The target was the tRNA adenosine deaminase-associated protein from Corynebacterium.

Target sequence: MEDEGTGVSFAVTVAYGENAWQVRSFRDDFTDPQVAVDAVRNLRSEGAAFALLCVDDDYFVIVRPHPARDMFLLSDATMAVDDDFAADILDELEADVPDLDPEELDDIDGWPDGDFDVLEDLGLSEEVLGVLADDQEAWPSEQLMRIAEELGFGEELAEATGLER

Starting binder sequence: QSFLVRLFMSEERQEAIREFLRRRGVTDPDDQEEFMEILAEFVFKNGGFDFDNLDDPENKKILRKVLKKLRRRLRRRRAQ

Structure prediction before any mutation:
């Protein structure tokens, strides 16, 4: 029995194969970045493969395993101040947690941090991904749908997650 | 229930906000009440929120910011 908590949360793998994008949900309770890394590796895809994580529609993470090192993009680095999973993502990036008191978070916008070139070889430049991830007026699930549309898998993402296009 | 919530929100407006919150996974009545307090304080300080059209893009942006603020407060309380 799953208790799905609050907000819009999902975890999907995205892989290109057989002339199409394939998007599949997997189970992730957002306590360990390795779960998504392993989910992508276990696809054993010959083409591009990565994961998209949406956590309570408060932030998203892109996870892309890579032979040299795993790549991550965190949509809101300020989440790491009071969310352990976001902090673990920054730790994987060897990035600093923002030096903010939890009370200071009430009045600030967030900002993305990580590997902005995570999808660049697939046609989504780090400049465009940076703009999409930094849109503080969009829900994280909407930001992920825009990313999916840029790469051509918006319909597949909608089917896997129930999101509206 | 706080004075600002009663000032800005009829029972009809409160139920619309509770439905929004349920769709976003916030079902605890105390958390829903805290959301409404944060929103009412925001509106008192800044204005510019149309309680009769939650789907308006400007109002959706405000609702997103208030919800994120609520969840950060809830996370902080769990960590203490």
């Amino acid at each position: 029995m799953e208790d799905e908590g609050t907000g819009v949360s999902f975890a999907v793998t995205v892989a290109y194969g057989e002339n199409a994008w394939q998007v599949r949900s997997f189970r992730d309770d957002f306590t360990d970045p390795q779960v998504a890394v392993d989910a992508v590796r276990n696809l054993r895809s010959e083409g591009a493969a990565f994961a998209l994580l949406c956590v309570d529609d408060d932030y998203f993470v892109i996870v892309r395993p890579h032979p040299a090192r795993d790549m991550f993009l965190l949509s809101d680095a300020t989440m790491a101040v009071d969310d352990d999973f976001a902090a673990d993502i920054l730790d994987e990036l060897e990035a600093d947690v923002p030096d903010l008191d939890p009370e200071e978070l009430d009045d600030i916008d967030g900002w993305p941090d990580g590997d902005f070139d995570v999808l660049e070889d697939l046609g989504l430049s780090e400049e465009v991904l940076g703009v999409l991830a930094d849109d503080q007026e969009a829900w994280p699930s909407e930001q992920l749908m825009r990313i999916a549309e840029e790469l051509g898998f918006g319909e597949e993402l909608a089917e896997a997650t129930g999101l509206e296009r | 229930q706080s004075f600002l919530v009663r000032l800005f929100m009829s029972e009809e407006r409160q139920e619309a906000i509770r439905e929004f919150l349920r769709r976003r996974g916030v079902t605890d009545p105390d958390d829903q009440e805290e959301f409404m307090e944060i929103l009412a304080e925001f509106v008192f300080k800044n204005g510019g929120f149309d309680f009769d059209n939650l789907d308006d893009p400007e109002n959706k942006k405000i609702l997103r910011k208030v919800l994120k603020k609520l969840r950060r407060r809830l996370r902080r309380r769990r960590a203490q």

All structures and binding outcomes described here were computed, and none was measured.

## Step 1

The binder mutations Phe3→Tyr/Glu58→Thr had a large positive predicted effect and defined the new parent sequence. Position 3 made no stable target contact before or after, while Thr58, in helix 4, only grazed target Glu137. Removing a negative charge near this acidic loop may have reduced repulsion, and binder Lys60 now packed against target Glu137 and Trp139. Neither mutation was tested alone.

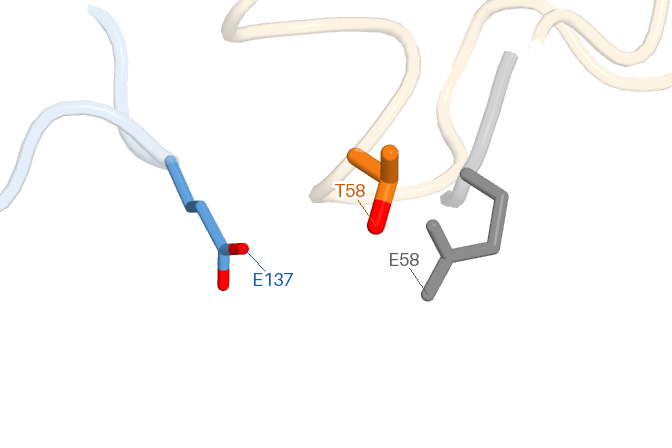
Glu58→Thr beside target Glu137, with the old side chain gray, the new one orange and target residues blue. Here and below, any dashes link polar atoms that lie close in one sampled model; only those that persist from model to model count as bonds in the text.

## Step 2

Leu63→Met/Arg72→His was computed to be unfavorable, and the parent sequence was kept. Met63 lay against target Trp139 as leucine had. His72 still touched target Asp82 and Leu105, but a hydrogen bond replaced the salt bridge to Asp82. A shorter, mostly neutral side chain probably suited this acidic patch less well.

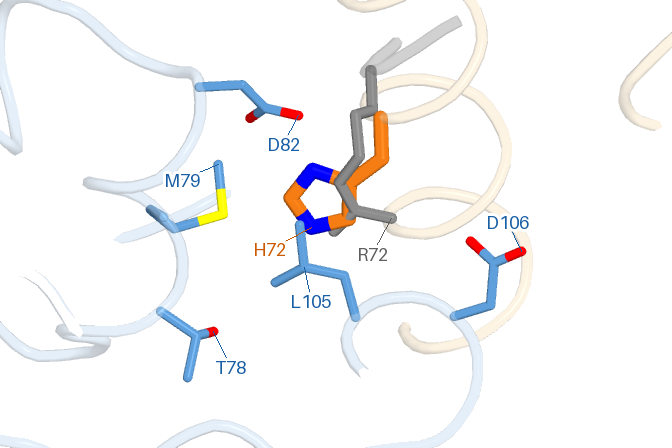
Arg72→His with target Asp82, Leu105 and Asp106.

## Step 3

For Leu67→Trp/Arg72→Gln, the predicted effect was strongly negative, so the pair was discarded. Neutral Gln72 lost the salt bridge to target Asp82 and barely reached the surface. Trp67 kept leucine's contact with target Trp139 and added Thr6 and Gly7, but the binder shifted and its Leu63 left Trp139. Lost charge, added bulk or both may have been responsible.

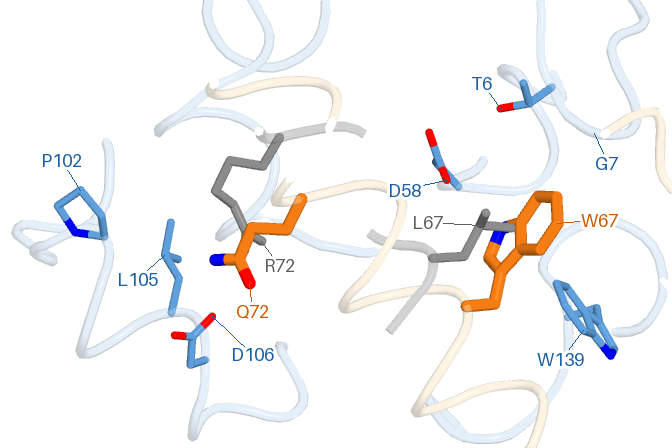
Leu67→Trp/Arg72→Gln with target Thr6, Gly7, Leu105 and Trp139.

## Step 4

Arg71→Tyr/Arg72→Asp was computed to be highly unfavorable and was not retained. Arg71 had formed a salt bridge with target Asp58 and a hydrogen bond to the Asp56 backbone, whereas tyrosine merely rested against Asp58. Asp72 placed a negative charge beside target Asp82, probably turning attraction into repulsion.

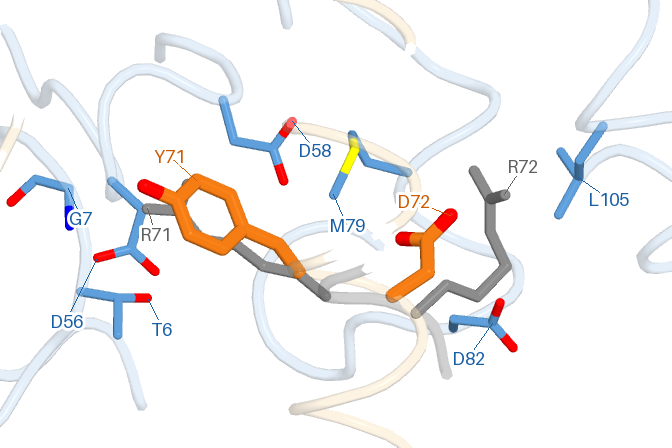
Arg71→Tyr/Arg72→Asp with target Asp56, Asp58 and Asp82.

## Step 5

A large negative effect was predicted for Arg71→Met/Arg75→Glu, leaving the parent sequence unchanged. Met71 packed against target Thr6 and Asp58 but could not reproduce arginine's polar bonds. Glu75 made no lasting contact, where arginine had bound both the side chain and backbone of target Asp82. Helix 4 thus lost two positive charges facing target aspartates.

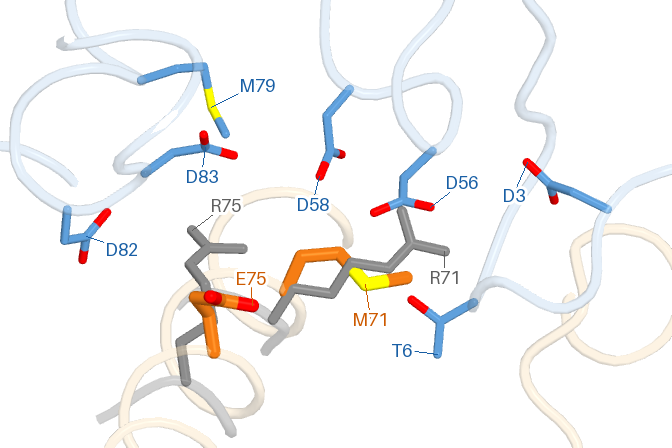
Arg71→Met/Arg75→Glu with target Thr6, Asp56, Asp58 and Asp82.

## Step 6

Lys61→Arg/Leu67→Met was computed to be favorable and was carried forward. Like lysine, Arg61 formed a salt bridge with target Asp109 and packed against Gln136. Met67 gave up leucine's contact with target Trp139 and only brushed Asp58, while binder Lys65 gained packing against target Asp109. These small differences did not clearly explain the gain.

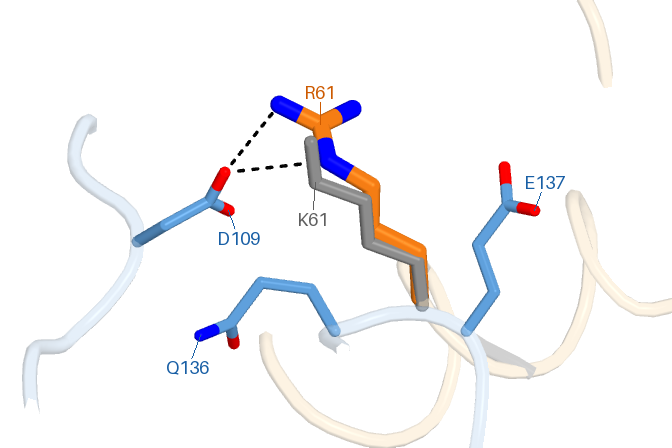
Lys61→Arg with target Asp109, Gln136 and Glu137.

## Step 7

The predicted effect of Lys65→Phe/Lys68→Met was strongly negative, and both lysines were kept. Phe65 traded a salt bridge with target Asp109 for packing along Asp106, Asp107 and Ile108. Met68 still touched target Met79 but lost the salt bridge to Asp76 and the hydrogen bond to the Asp58 backbone. Nonpolar contact appeared to be a poor substitute for charge pairing here.

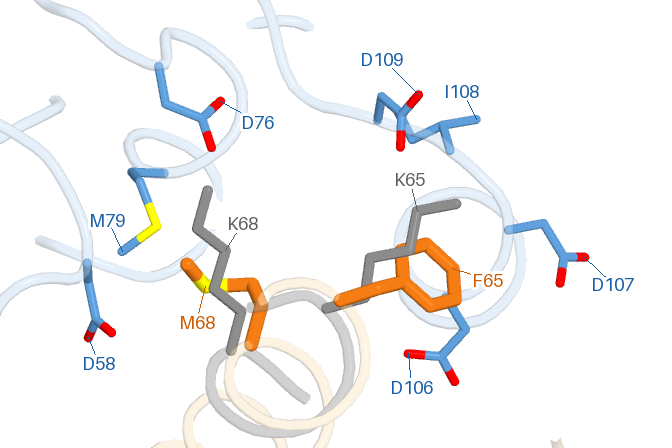
Lys65→Phe/Lys68→Met with target Asp58, Asp76, Met79 and Asp106 to Asp109.

## Step 8

With Arg76→Ala/Arg78→Ala, the predicted effect was positive, and this variant became the parent sequence. Arg76 had earlier paired with target Asp82 and packed against Pro102, Arg78 had no stable contact, and neither alanine engaged the target. The contacts did not account for the improvement. Alanine may have stabilized the end of helix 4 or eased repulsion among its many arginines.

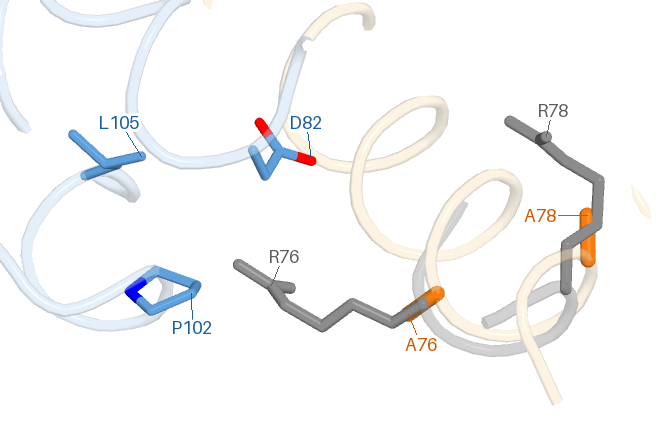
Arg76→Ala/Arg78→Ala with target Asp82, Pro102 and Leu105.

## Step 9

Lys60→Arg/Leu63→Met was computed to be unfavorable and was dropped. Arg60 preserved the salt bridge to target Glu142 and the packing against Glu137 and Trp139, and Met63 stayed on Trp139. Only binder Arg71's packing against target Asp58 was lost, leaving the cause unclear. Met63 had also appeared in step 2, but was never isolated.

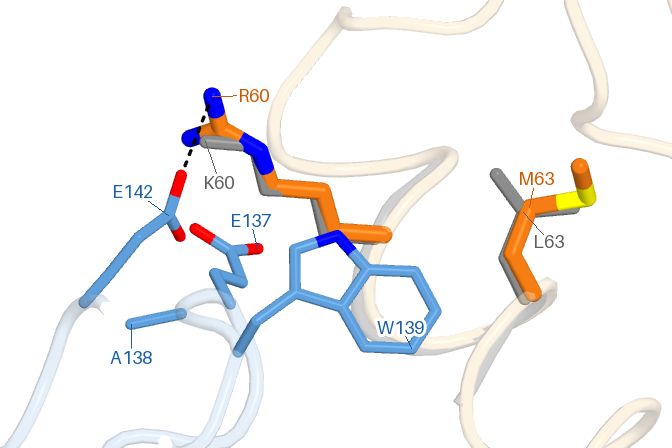
Lys60→Arg/Leu63→Met with target Glu137, Trp139 and Glu142.

## Step 10

Arg24→Leu/Gly25→Tyr, at the end of helix 2 and in the following loop, had a negative predicted effect and was not adopted. Leu24 kept the backbone hydrogen bond to target Gly7 and the contact with Trp139, but lost the salt bridge to Asp57. Tyr25 added packing along target Thr6 to Val8, which apparently did not offset the lost charge or the loss of a flexible glycine.

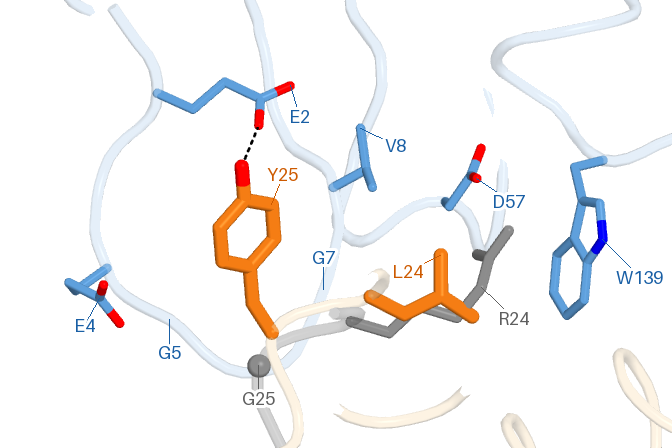
Arg24→Leu/Gly25→Tyr with target Gly7, Val8, Asp57 and Trp139.

## Step 11

The computed outcome of Met67→Gln/Arg71→Lys was unfavorable, so the parent sequence stood. Gln67 gained hydrogen bonds to target Asp58 and the Asp56 backbone, and Lys71 formed salt bridges with both aspartates. However, arginine's packing and its hydrogen bonds to target Thr6 and the Asp56 backbone disappeared. This suggested that the broad guanidinium group supplied more than charge.

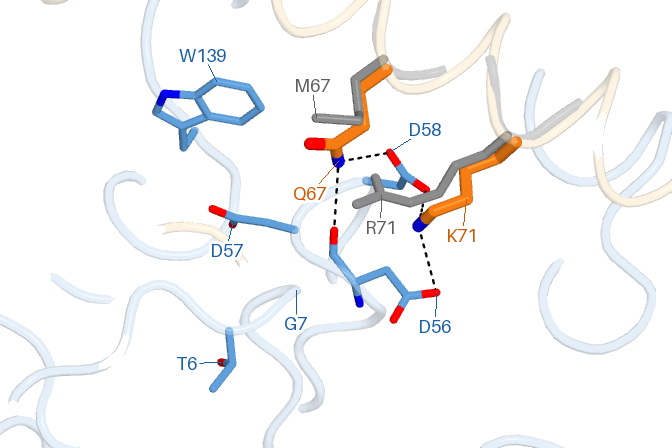
Met67→Gln/Arg71→Lys with target Thr6, Asp56 and Asp58.

## Step 12

Arg61→Lys/Leu70→Ala gave a negative predicted effect and was set aside. Lys61 kept the salt bridge to target Asp109, although its packing moved from Asp109 and Gln136 to Gln136 and Glu137. Position 70 had no stable target contact in either form. The result was consistent with a preference for Arg61, but shortening Leu70 could also have weakened the binder's fold.

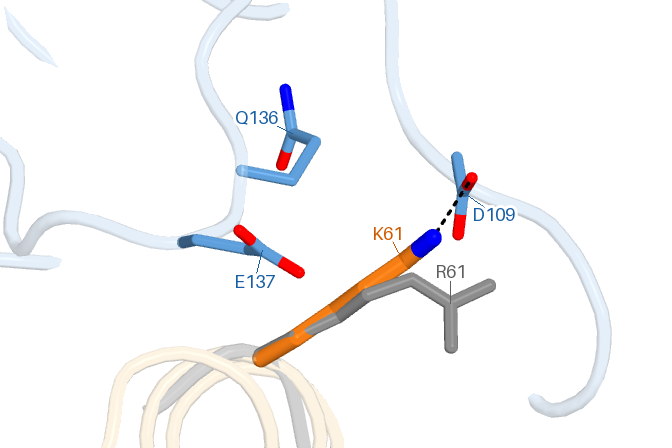
Arg61→Lys with target Asp109, Gln136 and Glu137.

## Step 13

Arg61→Thr/Arg75→Ala was computed to be unfavorable, and both arginines remained in the parent sequence. Thr61 hydrogen-bonded to the backbone of target Gln136 but no longer reached Asp109, and Ala75 lost contact with target Asp82. The removal of these two salt bridges was the likely cause.

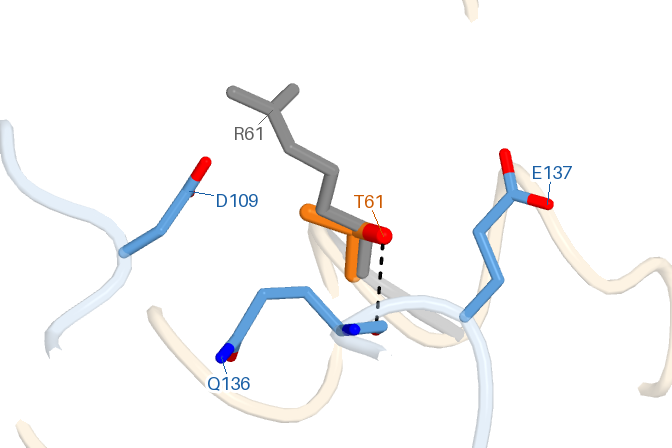
Arg61→Thr with target Asp109, Gln136 and Glu137.

## Step 14

For Phe42→Leu/Lys65→Arg, the predicted effect was neutral, and the parent sequence was retained. Position 42, in helix 3, made no stable target contact with either side chain. Arg65 maintained the salt bridge to target Asp109 while its packing shifted to Ile108, suggesting that either basic residue could serve.

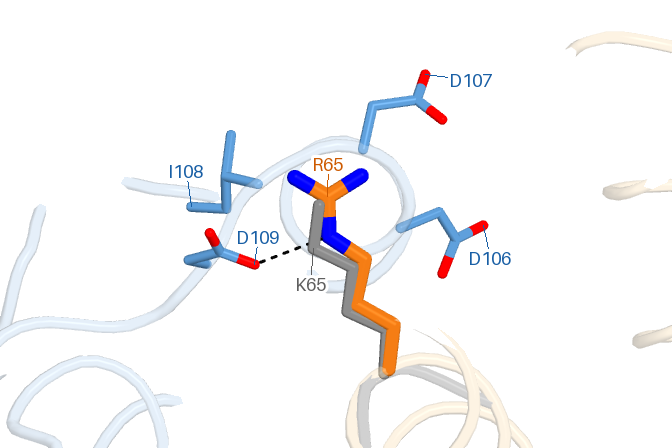
Lys65→Arg with target Ile108 and Asp109.

## Step 15

Lys60→Trp/Lys65→Arg was also computed to be neutral and was not carried forward. Arg65 behaved as in step 14. Trp60 lost the salt bridge to target Glu142 and the contact with Glu137, but packed against Trp139 and Glu142. Its large ring may have compensated for the missing charge.

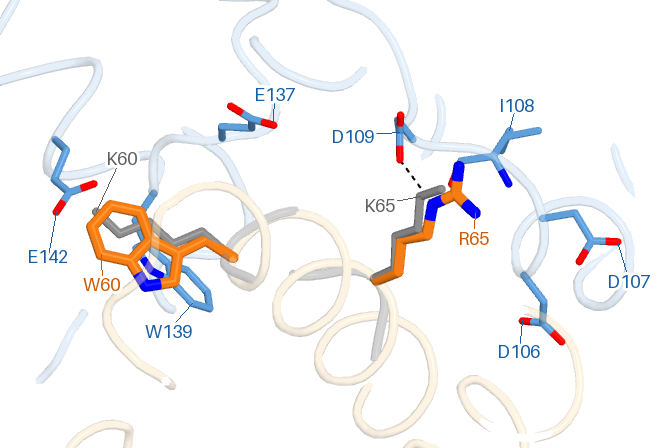
Lys60→Trp/Lys65→Arg with target Ile108, Asp109, Trp139 and Glu142.

## Step 16

Gly25→Glu/Arg71→Glu had a large negative predicted effect and was rejected. Glu25, like glycine, only skimmed target Thr6 and Gly7. Glu71 kept a hydrogen bond to target Thr6 but brought a carboxylate close to Asp56 and Asp58. Repulsion in place of a salt bridge probably accounted for much of the decline.

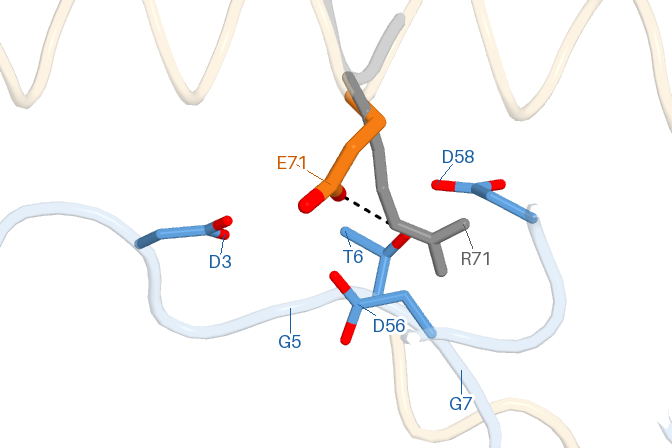
Arg71→Glu with target Thr6, Asp56 and Asp58.

## Step 17

Lys68→Trp/Arg71→Met was computed to be highly unfavorable, and the parent sequence was kept. The binder could not be placed reliably, so no new contacts could be assigned. The mutations removed the charged groups that had paired with target Asp76 and Asp58, which plausibly left the middle of helix 4 unanchored.

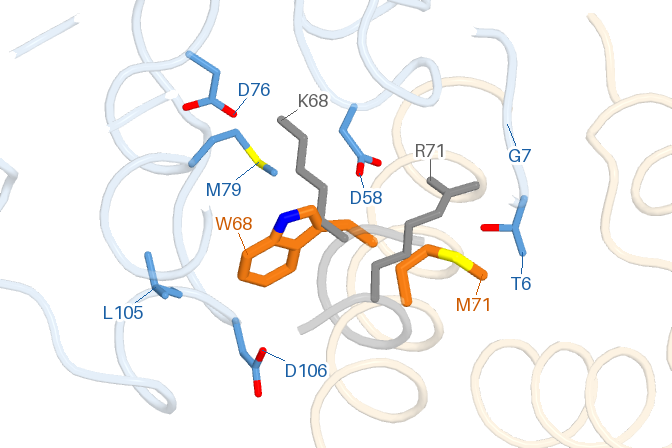
Lys68→Trp/Arg71→Met with target Thr6, Asp58, Asp76 and Met79.

## Final design

The best design came from step 8 and carried Phe3→Tyr/Glu58→Thr/Lys61→Arg/Leu67→Met/Arg76→Ala/Arg78→Ala. Relative to the start, the combined effect was computed to be strongly favorable, and the interface was modelled with confidence.

Final binder sequence: QSYLVRLFMSEERQEAIREFLRRRGVTDPDDQEEFMEILAEFVFKNGGFDFDNLDDPTNKRILRKVMKKLRRRLRARAAQ

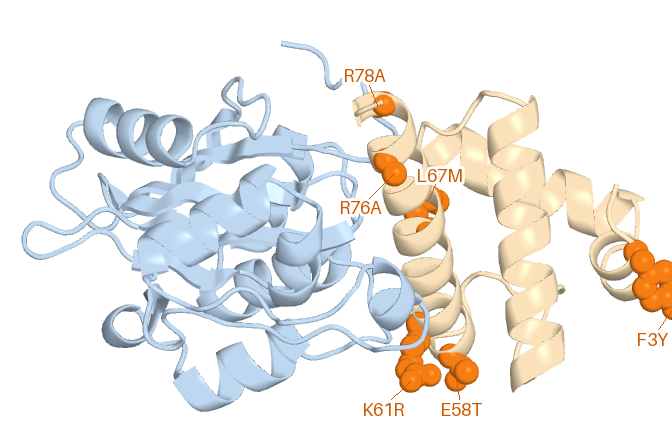
The final complex, with the target pale blue, the binder pale orange and side chains that differ from the start as orange spheres.

The predictions favored long, positively charged side chains along helix 4, matched to the target's acidic surface. Binder Arg71 engaged target Thr6, Asp56 and Asp58, Lys68 paired with target Asp76, and Arg72 and Arg75 met the target patch formed by Asp82, Leu105 and Asp106. Every variant that replaced one of these four was predicted to be worse, although each carried a second mutation. Binder Arg61 and either lysine or arginine at 65 served target Asp109, while binder Arg24 paired with target Asp57.

Target Trp139 provided the main nonpolar contact, covered by binder Phe20 and Leu63 and by Arg24, Lys60 and Arg64. Position 60 also accepted tryptophan, and the arginines at 76 and 78 were dispensable. The predictions disfavored acidic residues facing the target's carboxylates and, at most positions tested, the exchange of a salt bridge for nonpolar packing.